# Mutating a minibinder against a DUF1311 domain-containing protein

The target is a DUF1311 domain-containing protein from Pseudomonadota.

Target sequence: MRHGFLCAVATLPWLVSPAAAQSIPRYEVTAYCQQVADVSGGSSMIYNGCMKMEQEAYDTLKTSWPGIPSRMRTYCDDVGKVSGGSYSILKGCLDMESDAAANKQEFKY

Starting binder sequence: MSEILKELKEIYRRLYRLLPDEFKEKIDKKLNKKESEDVLSPESIKEIIITFITYILIYRKNFSDDDVKEGNQLLVKLAIILLKLEKEED

Modelled complex:
Amino acid sequence: MRHGFLCAVATLPWLVSPAAAQSIPRYEVTAYCQQVADVSGGSSMIYNGCMKMEQEAYDTLKTSWPGIPSRMRTYCDDVGKVSGGSYSILKGCLDMESDAAANKQEFKY
Amino acid sequence: MSEILKELKEIYRRLYRLLPDEFKEKIDKKLNKKESEDVLSPESIKEIIITFITYILIYRKNFSDDDVKEGNQLLVKLAIILLKLEKEED
């Protein structure tokens, strides 16, 4: 339902060509971290901690993003967006998918 | 639907183990009220995700790195459940 919303970020073809978002998706991190802070009554310490955690995840993903398979990027983008747009959730999804891919179950006949 | 409810209850139980005592009452209230339709509501799942992130941020020094890793995995599982529920809404 919101997959097409990413078009505003992917419209700069002078840098990248593929239809899949070559750049990391853009989330509304400030709004997400304000939601997190609101649980504690709007704490600035919690907001800043949330923003730091999101920034660390974003910085890691920005470097690794081009090397992530397109199917994983699309699936985990959906997962990261569903709770309001968290790069920490996006990264956690990718880490879990990568671990599963490295440890695929074998069937025995 | 009962498979999603079983998974959600297991996630809540594991979150319960990670929480300091002062926040366990919040989870007990949600679990007691979540024996029915409310456990599966997108709003309830979003609230738990946001609440758990807040607990990690407040009490980060009380969590081991392994506990933070487990907490993050549980949050991803909640987000996956939320995504499934929203896809069932036409």

All structures and binding outcomes here are computed predictions, not laboratory measurements.

## Trial 1: L57→F/A79→N/L82→R/L83→V

Q: Binder L57 rests on target G49 and C50, A79 grazes target V82, and L82 and L83 lean on that valine. What does mutating all four do?

A: Predicted affinity is far lower, and the binder has no reliable placement. Losing leucines around target V82 may contribute, but no mutation can be singled out.

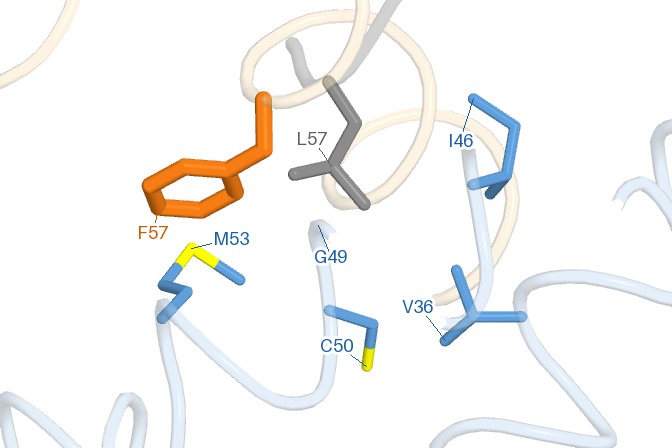
L57→F overlaid on the parent pose, with the old side chain gray, the new one orange and target residues, including G49, C50 and M53, blue. Only one of the repeated predictions is pictured each time, with dashes for its possible hydrogen bonds; only those that persist from model to model count as bonds in the text.

## Trial 2: I80→M/L83→P

Q: On binder helix 4, I80 touches target V79, and L83 meets target D78 and V82. How do methionine and proline fare?

A: They are predicted to destabilize the complex greatly, leaving its arrangement uncertain. Proline lacks the backbone hydrogen-bond donor a helix needs, so it probably distorts this segment.

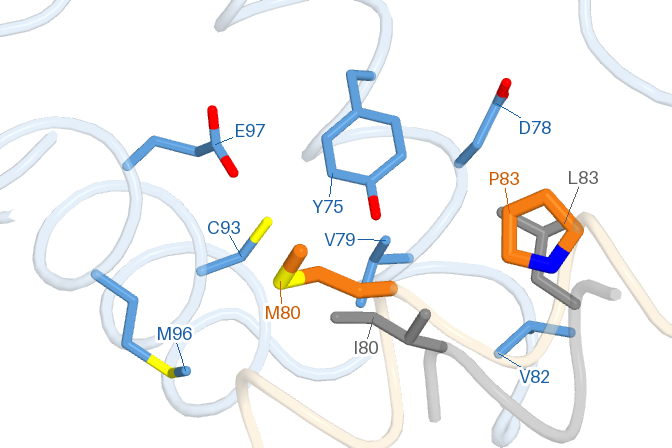
I80→M/L83→P overlaid on the parent pose, near target D78, V79 and V82.

## Trial 3: I80→M

Q: What if binder I80, against target V79, becomes methionine alone?

A: Predicted affinity is higher, and this becomes the parent sequence. M80 keeps target V79 and adds Y75 and C93, suggesting that a longer, flexible chain fills this hydrophobic patch better. It also points to proline as the problem in trial 2.

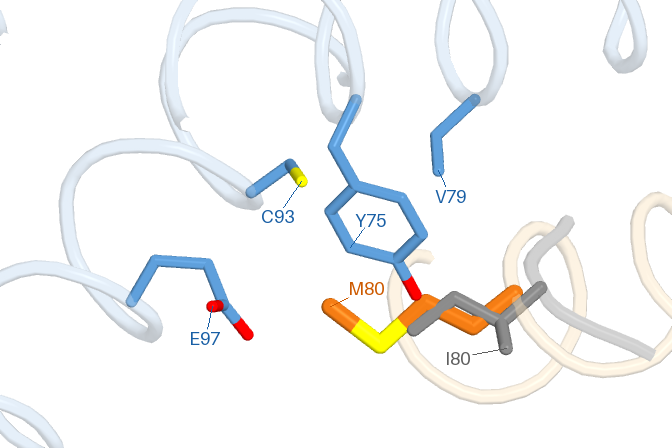
I80→M among target Y75, V79 and C93.

## Trial 4: L83→A

Q: Binder L83 now lies across target Y75, D78, V79 and V82. What follows from trimming it to alanine?

A: The complex is predicted to be much less stable. A83 reaches only target V79, so leucine's broad nonpolar coverage appears important.

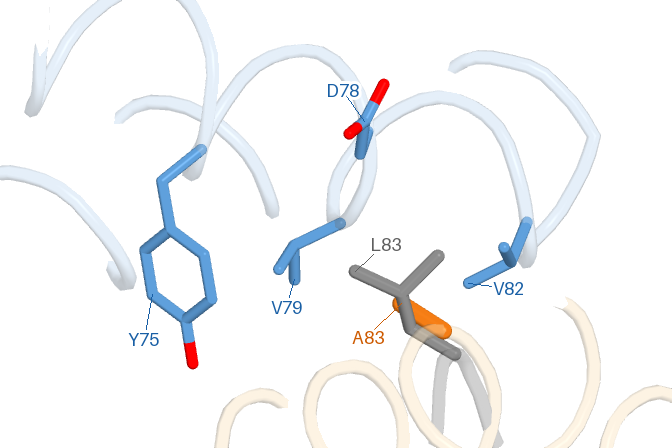
L83→A facing target Y75, D78, V79 and V82.

## Trial 5: E7→I/T54→N

Q: Binder E7 has no consistent target partner, while T54 touches target V39 and hydrogen-bonds to the target's V36 backbone. What do isoleucine and asparagine bring?

A: The pair is predicted to stabilize the complex, and both carry forward. N54 preserves those contacts and adds a hydrogen bond to target S40. With I7 outside the interface, the amide is the likelier cause, though it is not tested alone.

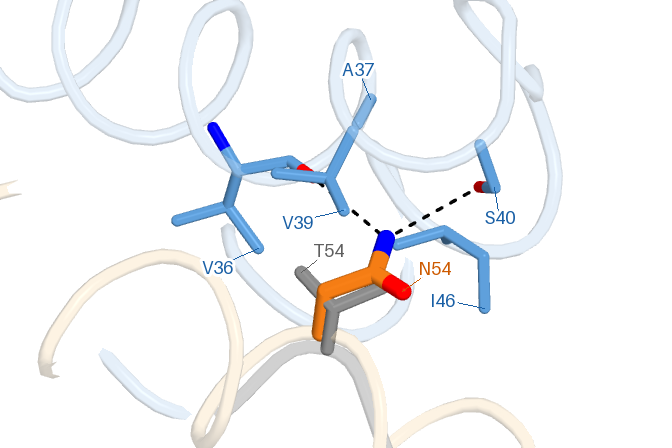
T54→N beside target V36, V39 and S40.

## Trial 6: I58→L/L75→E

Q: Binder I58 sits against target I46, and L75 brushes target I89. What happens with leucine and glutamate?

A: Predicted affinity falls steeply, and no dependable binding mode emerges. Altered branching may spoil the fit, or the charge may sit poorly near hydrophobic target I89.

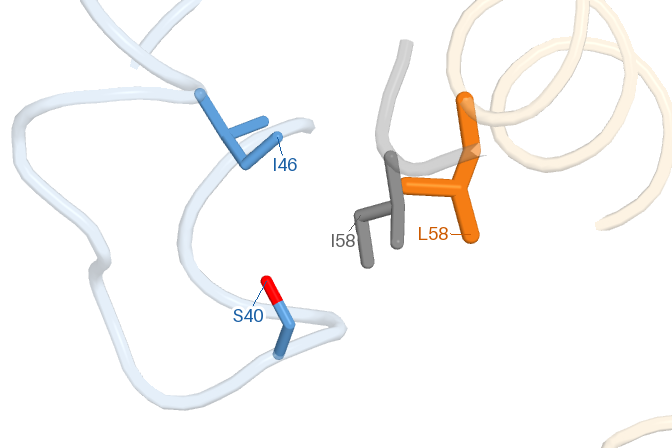
I58→L overlaid on the parent pose, near target S40 and I46.

## Trial 7: K46→L

Q: Binder K46 lightly touches target Q35, V82, S83 and G84. Does leucine make a difference?

A: It is predicted to destabilize the complex severely, and the binder cannot be placed with confidence. Such faint contacts do not explain a loss this large.

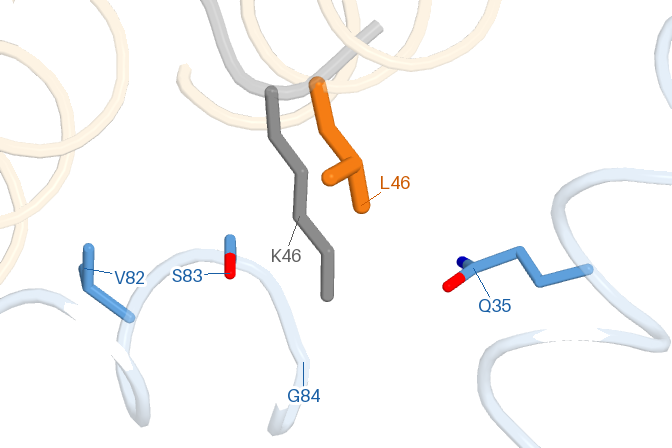
K46→L near target Q35, V82, S83 and G84.

## Trial 8: I50→L

Q: Binder I50 contacts target Y32 and V36. How does its isomer leucine compare?

A: Predicted affinity is about unchanged, so the parent sequence stays. L50 keeps target Y32 but loses V36, while binder T51 picks up target V39, perhaps an even trade.

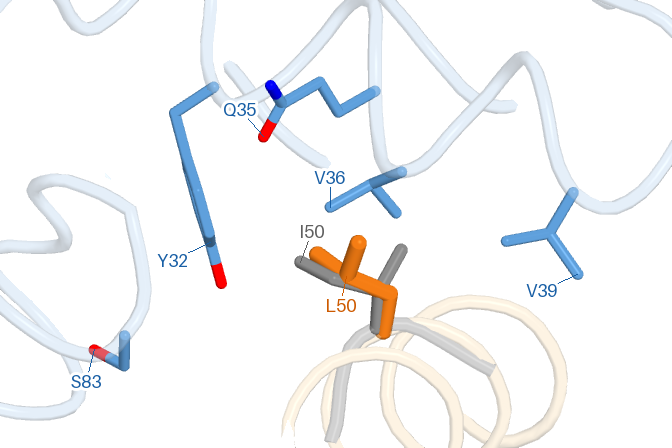
I50→L beside target Y32, Q35 and V36.

## Trial 9: I50→L/T51→W/Q73→F/V76→Y

Q: Binder T51 skims target V39, Q73 meets target M96, and V76 nestles among target I89, G92, C93 and M96. What if all three turn aromatic alongside I50→L?

A: Predicted affinity is far lower, with no trustworthy docking. The rings may crowd the interface, especially at binder position 76, where target G92 lets the helices approach closely.

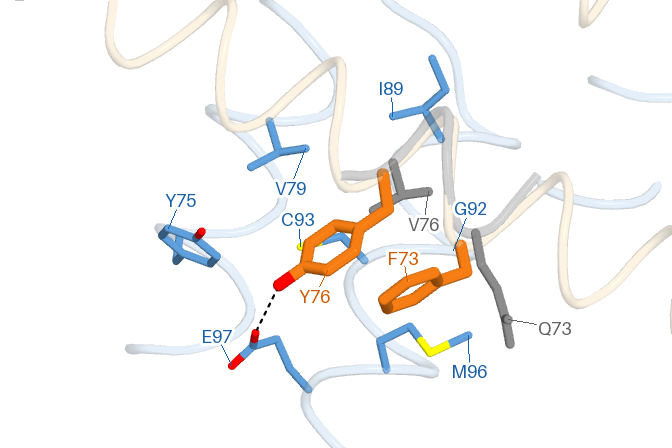
Q73→F/V76→Y near target I89, G92, C93 and M96.

## Trial 10: K46→F/I58→L/A79→W/E86→K

Q: Binder K46 and A79 both graze target V82 and S83, I58 touches target I46, and E86 touches target V82. How does this set fare?

A: Strong destabilization is predicted, and the binder's position is unresolved. Replacing K46 is already costly in trial 7, and tryptophan may not fit an alanine's space, but the effects cannot be separated.

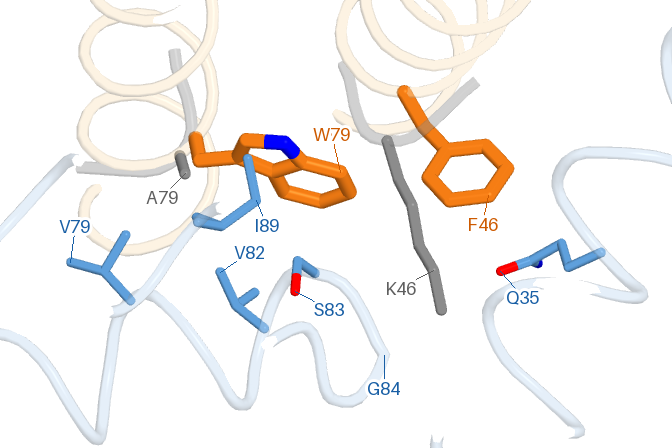
K46→F/A79→W around target Q35, V82, S83 and I89.

## Trial 11: I58→R/M80→Q

Q: Binder I58 covers target I46, and M80 spans target Y75, V79 and C93. What do arginine and glutamine do here?

A: Predicted affinity drops sharply, without a credible bound structure. Both put polar groups against largely nonpolar surfaces, where shedding water probably goes uncompensated.

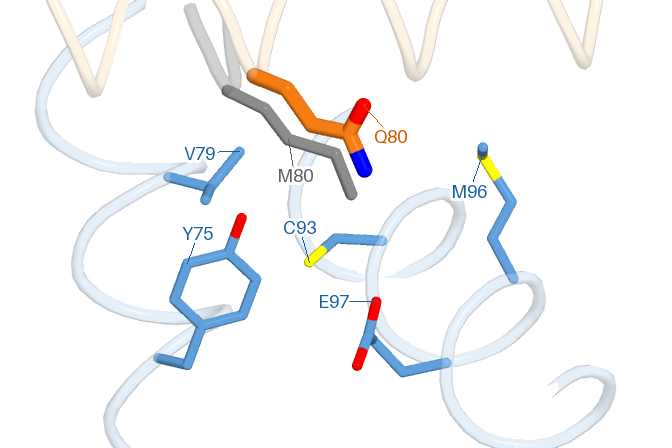
M80→Q overlaid on the parent pose, near target Y75, V79 and C93.

## Trial 12: I50→E/L57→F

Q: Binder I50 meets target Y32 and V36, while L57 meets target I46, G49 and C50. What comes of glutamate and phenylalanine?

A: Together they are predicted to destabilize the complex greatly. E50 trades its hydrophobic partners for target Q35, and F57 gains target M53 but loses I46. Either loss of packing could be responsible.

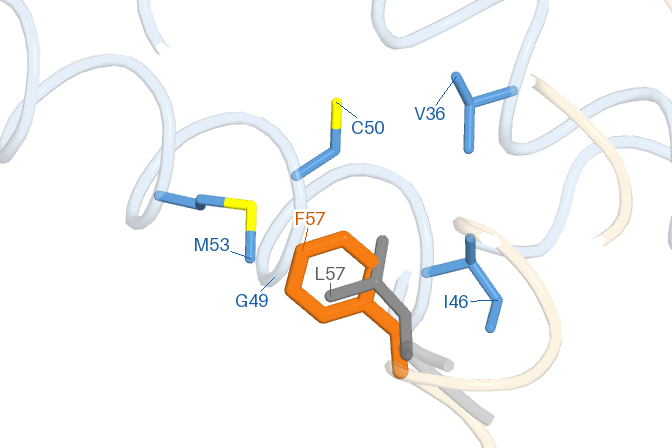
L57→F against target I46, G49, C50 and M53.

## Trial 13: I53→T/A79→N

Q: Binder I53 rests on target V36, and A79 just reaches target V79, V82, S83 and I89. What is the effect of threonine and asparagine?

A: Predicted affinity is higher, and both enter the parent sequence. T53 retains target V36, while N79 fits against target V82 and I89 and hydrogen-bonds to S83. Filling that gap with a polar partner plausibly helps, though T53 may contribute.

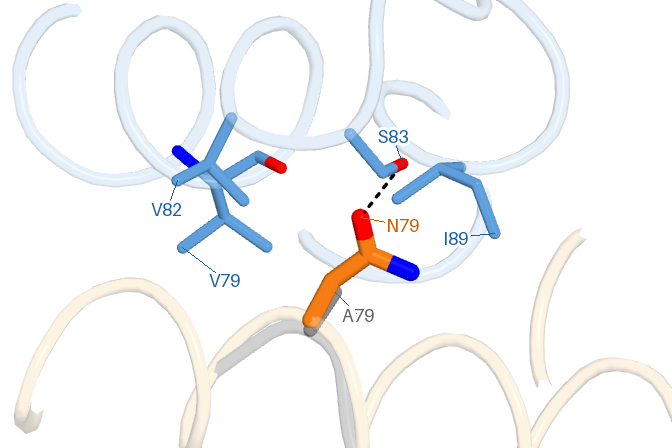
A79→N among target V79, V82, S83 and I89.

## Trial 14: I49→T/L57→E/K77→E/N79→Q

Q: Binder I49 and N79 contact target S83, L57 covers target I46, G49 and C50, and K77 touches target M96. What does changing them together do?

A: Predicted affinity is lower. E77 and Q79 keep their partners, but T49 disengages, and E57 lies against target I46, G49 and M53. A carboxylate on that nonpolar patch is one likely cost.

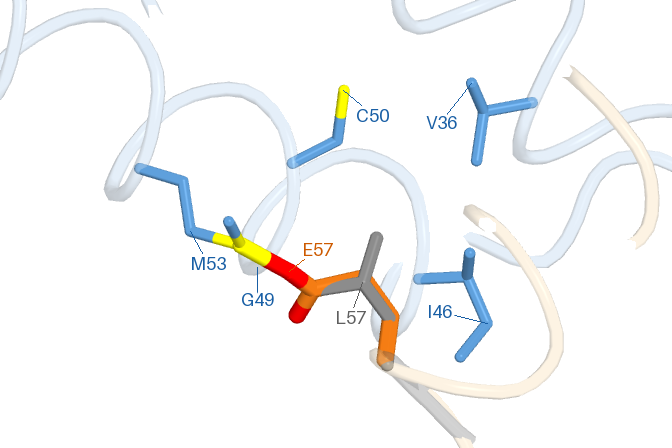
L57→E beside target I46, G49, C50 and M53.

## Trial 15: I49→F/I50→L/V76→T/K84→R

Q: Binder I49 touches target S83; I50, target Y32, Q35 and V36; and V76, target I89, G92, C93 and M96. Binder K84 has no lasting contact. How do their replacements fare?

A: They are predicted to stabilize the complex, and all are kept. F49 bridges target Y32, S83 and I89, L50 and T76 each cover less, and R84 stays unengaged. Binder K46 also gains a hydrogen bond to target Q35. The ring's reach is a plausible explanation, though no trial isolates it.

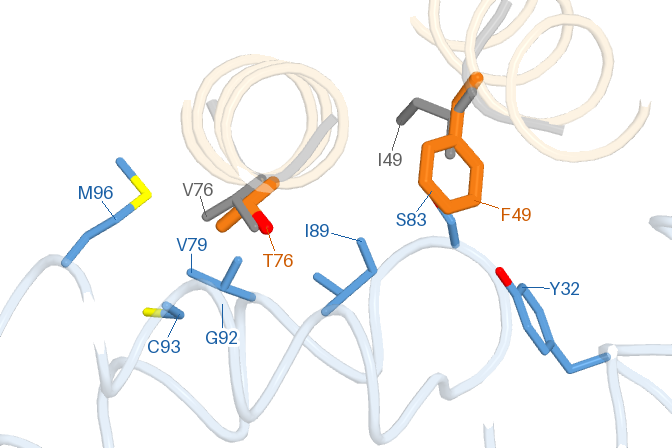
I49→F/V76→T with target Y32, S83, I89, C93 and M96.

## Trial 16: I56→F/L74→N

Q: Neither binder I56 nor L74 steadily touches the target. Do phenylalanine and asparagine matter?

A: Predicted affinity is essentially level, and the parent sequence stands. Neither new residue engages the target, and small shifts elsewhere seem to cancel.

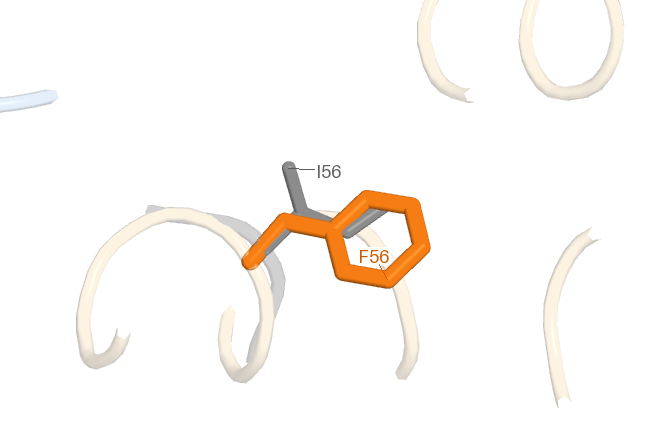
I56→F, with no target residue near enough to draw.

## What this target wants from a binder

The best design comes from trial 15 and has far higher predicted affinity than the start. It carries E7→I/I49→F/I50→L/I53→T/T54→N/V76→T/A79→N/I80→M/K84→R.

Final binder sequence: MSEILKILKEIYRRLYRLLPDEFKEKIDKKLNKKESEDVLSPESIKEIFLTFTNYILIYRKNFSDDDVKEGNQLLTKLNMILLRLEKEED

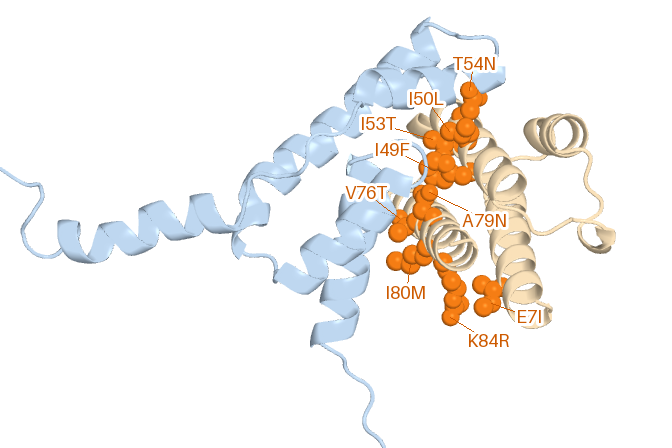
The final complex, with the target pale blue, the binder pale orange and mutated side chains as orange spheres.

The predictions favor a largely hydrophobic face on binder helices 3 and 4. Single mutations support methionine at 80, reaching target V79 and C93, leucine at 83 across target D78, V79 and V82, and lysine at 46. Binder position 50 accepts isoleucine or leucine.

Combined mutations suggest an aromatic ring at binder position 49, aliphatic chains at 57 and 58 against target I46, and a compact residue at 76. Polar groups are favored where they find partners, as binder N54 and N79 do with target S40 and S83.

The predictions disfavor shortening binder L83, putting proline there, or making position 46 hydrophobic. Less certainly, they argue against charges at 50, 57, 58 or 75, glutamine at 80, and bulky rings at 57, 76 or 79.